Client: The target is acyl carrier protein from Helicobacter: MEIVEKLFQEIGREDVTRDMEDLLEDGIIDSVDVIAFLSAAEKYYNKPISADFIEFDSFSNFANIRAMLDRALQGQ

The starting nanobody, numbered sequentially, is: EVKLVESGGGLVQPGGSLRLSCAASGSVSSLLLRGWYRQTPGKQRDLVADILNFGLAKYGDSVKGRFTISRDNTKNTVYLQMNSLKPEDTAVYYCYGVGSFGVEYWGQGTQVTVSS

Predicted starting complex, target first:
Amino acid sequence: MEIVEKLFQEIGREDVTRDMEDLLEDGIIDSVDVIAFLSAAEKYYNKPISADFIEFDSFSNFANIRAMLDRALQGQ
Amino acid sequence: EVKLVESGGGLVQPGGSLRLSCAASGSVSSLLLRGWYRQTPGKQRDLVADILNFGLAKYGDSVKGRFTISRDNTKNTVYLQMNSLKPEDTAVYYCYGVGSFGVEYWGQGTQVTVSS
């Protein structure tokens, strides 16, 4: 199971799937979902995620979310 | 640590406008979300507006179309422009932030009073 999919399931958003696009743009997820997702990711990796690595398109789809996580966590 | 300091509250007539400011200092790169809550005596704090660090904003139903949240990244400051103010907007307004691991930060509050 891909980590992005697992993290959405952890926050109760198993309805958000890998084939979806424009997650923020189309309102599929909102600010509550973003904060919950990032908190779940931080707990999973046991590392803080800096807001400096996060942009609007970071949450457009699973590939972009994964790329954002990779950037935010590599320097740690 | 993050410190949040509000300013801009005061007394205003119905239909008037105010602009609240919330300056953040300290570990500001850890802030993922900032916003405003308000509280009247004897009630819980209610969401007024929040904004993610990359600009997506959300508003409480009672303020949509009248209030606008915005941010100035160069000053680490979030603003709340309040237009068409009503007596029911009278409350203490708190700046609020969420950082890494979901840690919450709160300002001291600023009074907004809308009265004839």

Consultant: Every structure and outcome here is computed, and none is measured.

Client: The first candidate combines the binder mutations L32V, D50P and F54L. How does it fare?

Consultant: It scores far below the starting design, which remains the incumbent. Originally, L32 in CDR1 rests against the target's I35, L38 and A51. In CDR2, D50 hydrogen-bonds to target S31, and F54 lies against target L24, I54, E55 and F56. The candidate has no reliable docked structure. Smaller hydrophobic side chains and a backbone-constraining proline could each cost something, but their effects cannot be separated.

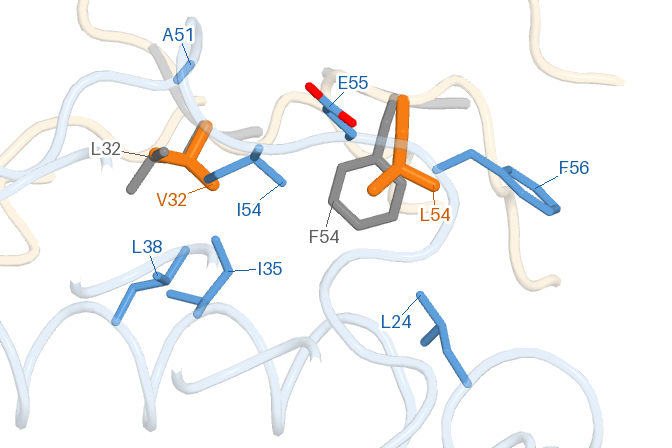
L32V and F54L near target L24, I35, L38, A51, I54, E55 and F56, with old side chains gray, new ones orange and target residues blue. Throughout, dashed lines are the polar contacts of just the one model drawn; the discussion ignores those that don't recur across predictions.

Client: What about S100N, in CDR3?

Consultant: Predicted affinity increases, and this becomes the incumbent. Serine only rests against target P48. Asparagine keeps that contact, meets target E42, and hydrogen-bonds to both E42 and the backbone of target I49. Its longer reach and amide group probably outweigh the loss of binder L32's packing with target I35.

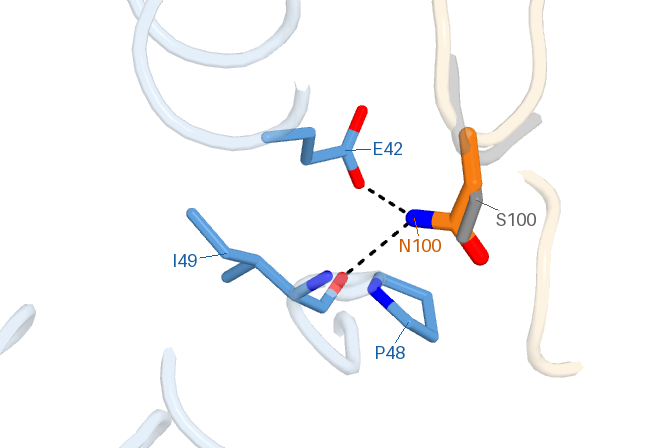
S100N with target E42, P48 and I49.

Client: And F101D, next door?

Consultant: That is expected to hurt badly. F101 makes a backbone hydrogen bond to target E42 and nestles among E42, K43, K47 and P48, where a helix gives way to a loop. With aspartate, no dependable complex emerges. The lysines might seem to invite an acid, but their hydrocarbon stems probably suit a ring better, and E42 could repel the charge.

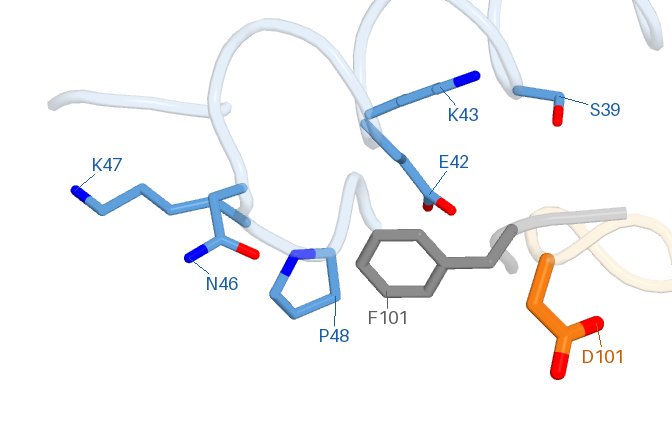
F101D among target S39, E42, K43, N46, K47 and P48.

Client: How does F101Q compare?

Consultant: It comes out far behind the incumbent in the prediction. Glutamine preserves the backbone bond to target E42 but loses the ring's packing, although binder L32 regains target I35. Since glutamine is neutral, this points to the missing ring rather than charge alone.

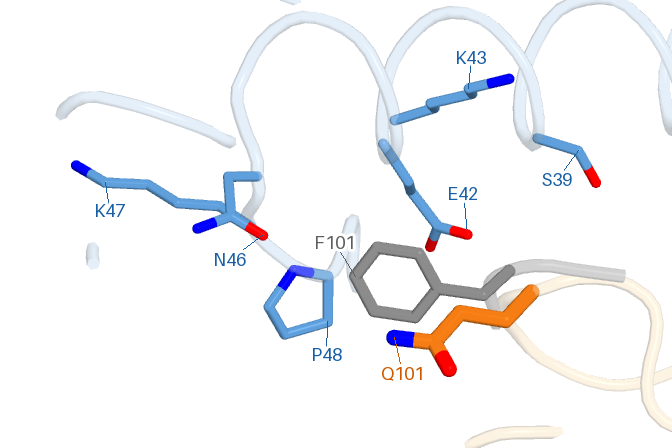
F101Q beside target S39, E42, K43, N46, K47 and P48.

Client: Suppose the binder takes L31H, D50E and F101Y together.

Consultant: Predicted affinity is much lower, so none is kept. In the incumbent, L31 in CDR1 grazes target A51, D50 bonds to target S31, and F101 occupies its site by target E42 and P48. The candidate cannot be placed with confidence, leaving no new contacts to show which mutation is responsible.

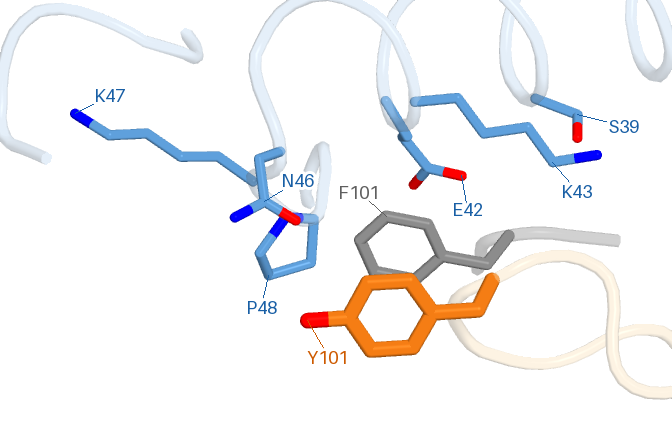
F101Y, laid onto the earlier design's pose, with target S39, E42, K43, N46, K47 and P48.

Client: What does G102A do in CDR3?

Consultant: It scores about level with the incumbent and is not adopted. Glycine and alanine both just brush target S39 and E42, so the methyl seems tolerated without adding much. Elsewhere, binder L32 recovers target I35, while binder K58 loses a salt bridge with target D30.

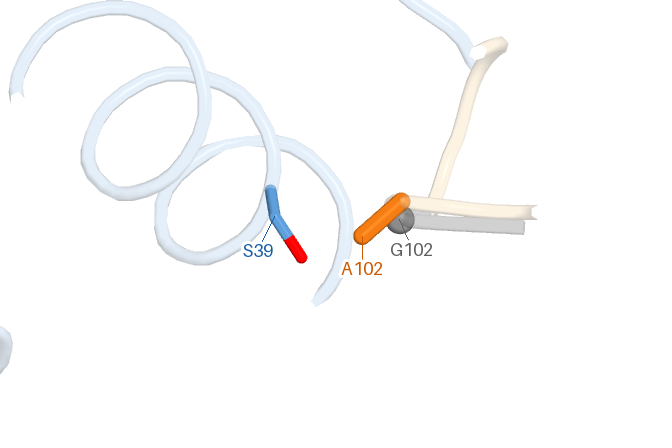
G102A next to target S39.

Client: And S30N, in CDR1?

Consultant: Predicted affinity is essentially unchanged, and the incumbent stays. Serine has no consistent partner, and asparagine only skims target A51, suggesting a peripheral position. Binder L32 picks up target I35 and binder N53 bonds to the backbone of target I54, without evident benefit.

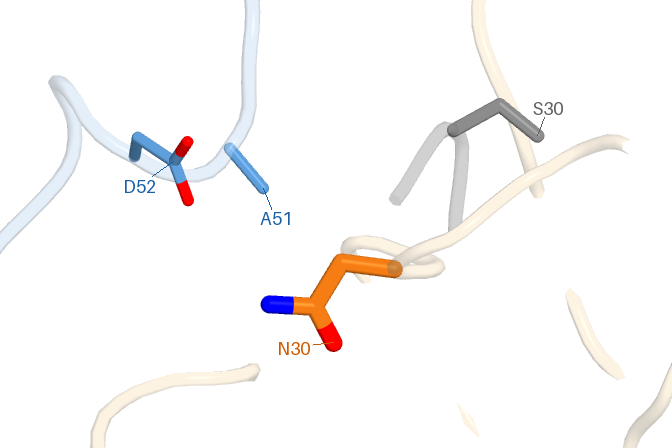
S30N near target A51 and D52, with the old binder laid onto the new pose.

Client: What happens with S29F, R34M and G102A combined?

Consultant: This candidate comes out ahead in the prediction, and all three mutations carry forward. In CDR1, S29 hardly reaches target A51, whereas F29 lies against P48 and S50 in the target's loop. Binder residue 34 has no stable target contact before or after, and A102 lightly touches target I35, S39 and E42.

Other contacts shift too: binder L32 trades target A51 for I35, N53 gains the backbone bond to target I54, D50 loses its bond to target S31, and L52 leaves target I35. A ring against proline is a plausible source of the gain, and G102A alone makes little difference, but S29F and R34M are not separated.

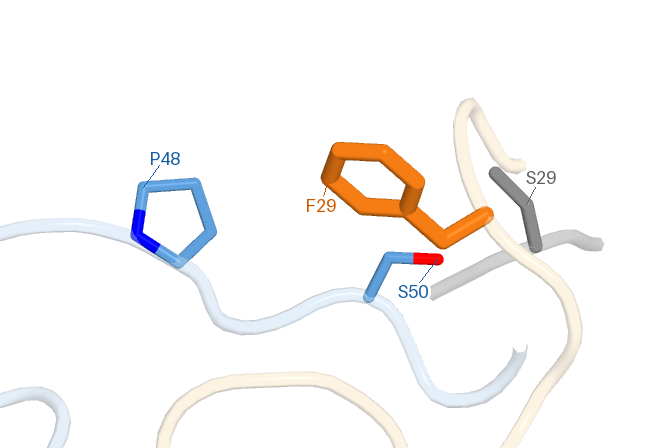
S29F with target P48 and S50.

Client: How does L32Y fare on that background?

Consultant: It is expected to help, and it becomes the incumbent. Leucine contacts target I35 and L38. Tyrosine keeps both, extends to target E42, A51 and I54, and hydrogen-bonds to E42 and the backbone of I49. Binder L52 also regains target I35. The site appears to suit a ring that covers hydrophobic surface while carrying a hydroxyl to polar partners.

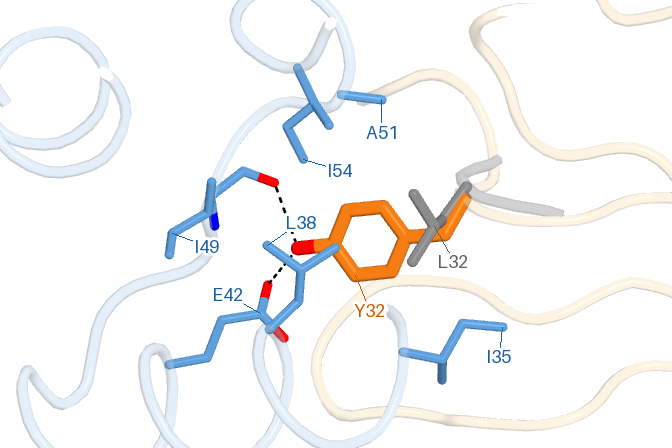
L32Y among target I35, L38, E42, I49, A51 and I54.

Client: What if the binder then takes N100A?

Consultant: Predicted affinity decreases, so N100 stays. Alanine retains target P48 but gives up the packing with E42 and the hydrogen bonds to E42 and I49. Binder Y32 gains packing with target I49, while F29 slips off P48. As with serine, a short side chain apparently cannot bridge the target's helix and loop.

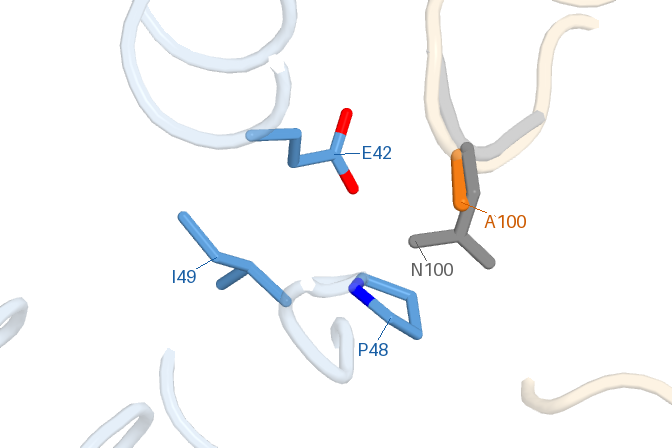
N100A with target E42, P48 and I49.

Client: And L52V, in CDR2?

Consultant: That scores below the incumbent. Leucine spans S31, V34 and I35 on the target's helix, while valine reaches only S31. Both are hydrophobic, so the likely problem is that valine is too short to cover the patch.

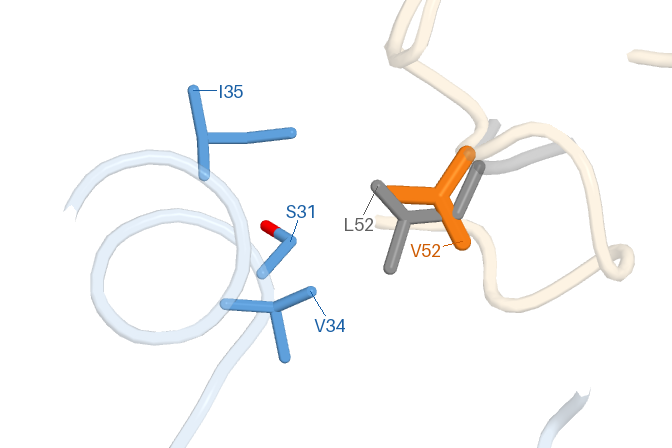
L52V beside target S31, V34 and I35.

Client: How about Y32N, D50N and K58Q together?

Consultant: The combination comes out behind in the prediction. N32 loses tyrosine's hydrogen bonds and only grazes target I35, L38, A51 and I54. Binder residue 50 stays in faint contact with target S31, while Q58 in CDR2 turns lysine's faint contact with S31 into a hydrogen bond. That bond probably cannot repay the loss of the ring, though the individual effects are unresolved.

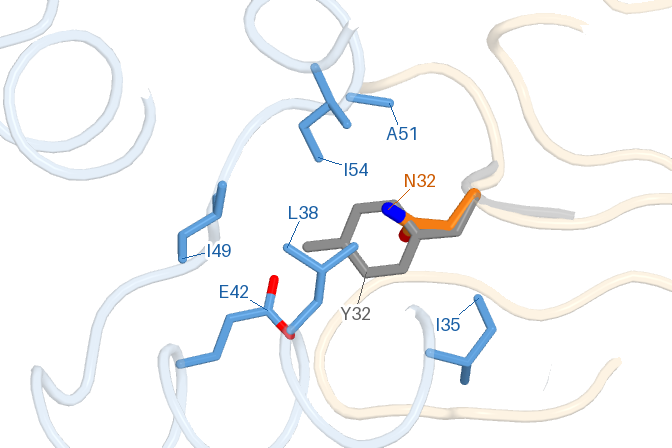
Y32N among target I35, L38, E42, I49, A51 and I54.

Client: What do F29L, Y32I and L52N do as a set?

Consultant: They are expected to hurt, and the incumbent holds. L29 still meets target P48 and S50. I32 keeps only target I35 and L38, with no hydrogen bonds. N52 exchanges leucine's packing on target S31, V34 and I35 for a bond to S31, and binder S30 gains one to target D52. Reduced coverage at binder positions 32 and 52 is a reasonable explanation, but no single mutation can be blamed.

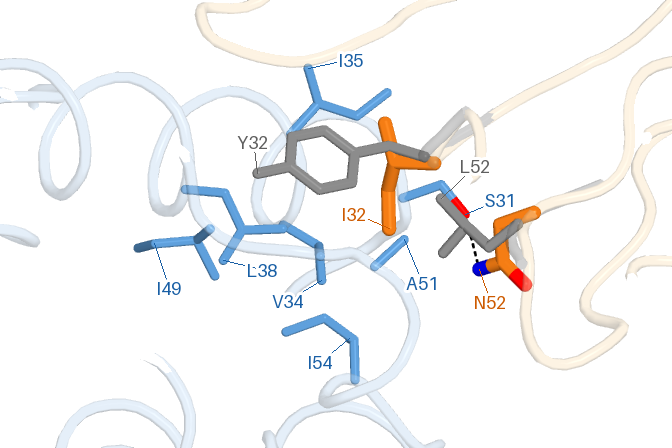
Y32I and L52N with target S31, V34, I35, L38, I49, A51 and I54.

Client: What about L33Y, in CDR1?

Consultant: Predicted affinity is far lower. Leucine scarcely touches target I35, and tyrosine packs against it, so the contacts do not explain the drop. The bulkier ring might disturb the binder's own loop, but that is conjecture.

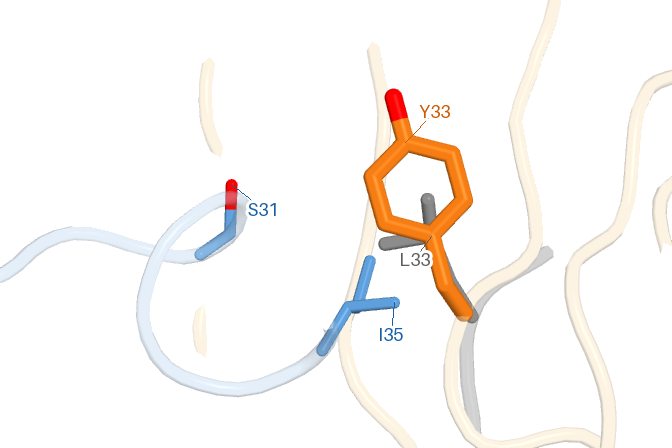
L33Y near target S31 and I35.

Client: And F101Y by itself?

Consultant: It comes out about even in the prediction, so F101 is retained. Tyrosine keeps the backbone bond to target E42 and the packing with E42, K43 and P48, and replaces packing against K47 with a hydrogen bond to its backbone. Either aromatic ring seems to serve. That casts suspicion on L31H or D50E in the earlier combination, although the background differs.

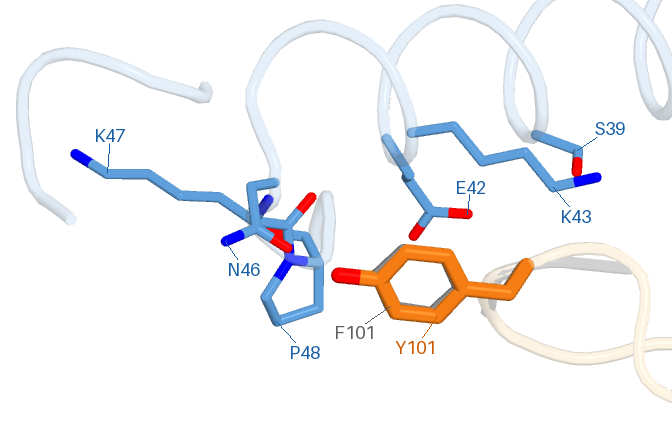
F101Y among target S39, E42, K43, N46, K47 and P48.

Client: How does Y32R compare?

Consultant: It scores far below the incumbent. Arginine still contacts target I35 and L38, bonds to the backbone of I49, and forms a salt bridge with E42. However, tyrosine's packing with E42, A51 and I54 disappears, and binder F101 loses target K43. Placing a charge in this largely hydrophobic site probably costs more than the salt bridge returns.

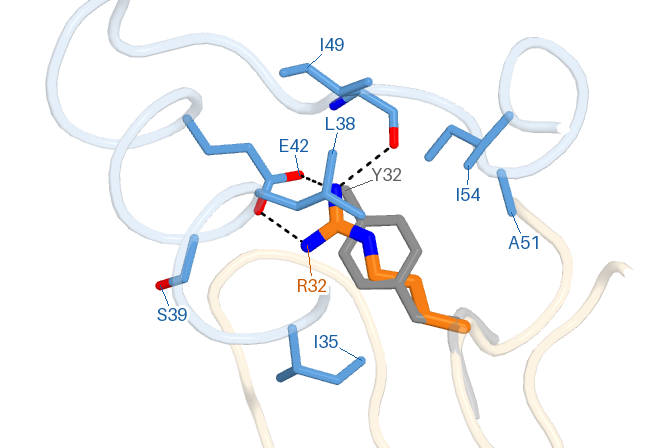
Y32R with target I35, L38, S39, E42, I49, A51 and I54.

Client: Which design is best overall?

Consultant: The one carrying S29F, L32Y, R34M, S100N and G102A. It has a confidently modelled interface and a predicted affinity far higher than the starting design's. Its sequence is: EVKLVESGGGLVQPGGSLRLSCAASGSVFSLYLMGWYRQTPGKQRDLVADILNFGLAKYGDSVKGRFTISRDNTKNTVYLQMNSLKPEDTAVYYCYGVGNFAVEYWGQGTQVTVSS

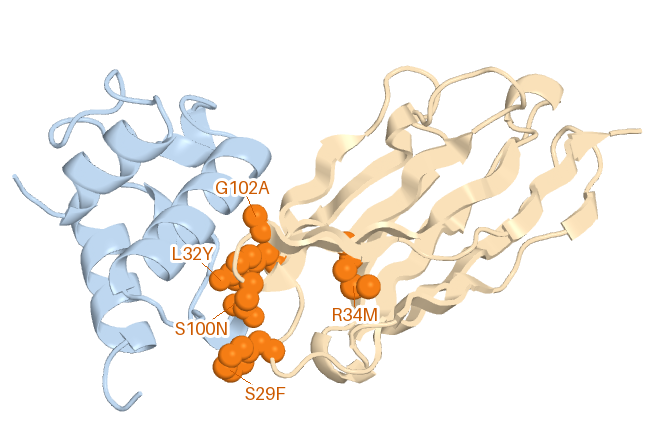
The whole final complex, with the target pale blue, the binder pale orange and side chains that differ from the start as orange spheres.

Client: What does this target want from a binder?

Consultant: The predictions favor broad packing, anchored by hydrogen bonds to target E42 and the backbone of I49. On the binder, that means tyrosine at 32 over target I35 and L38, asparagine at 100 bridging E42 and I49, phenylalanine or tyrosine at 101 by K43 and P48, and a hydrophobic side chain with leucine's reach at 52 over V34 and I35.

Binder F29 covers target P48 and S50, N53 bonds to the backbone of target A51 and I54, and F54 lies on target L24, I54, E55 and F56, though none of these three is tested alone. Binder positions 30 and 102 appear to tolerate small changes.

The predictions disfavor replacing the ring at binder 101 with an acid or amide, shortening 52 or 100, and putting arginine at 32 or tyrosine at 33. In these candidates, a new hydrogen bond or salt bridge does not appear to make up for lost hydrophobic packing.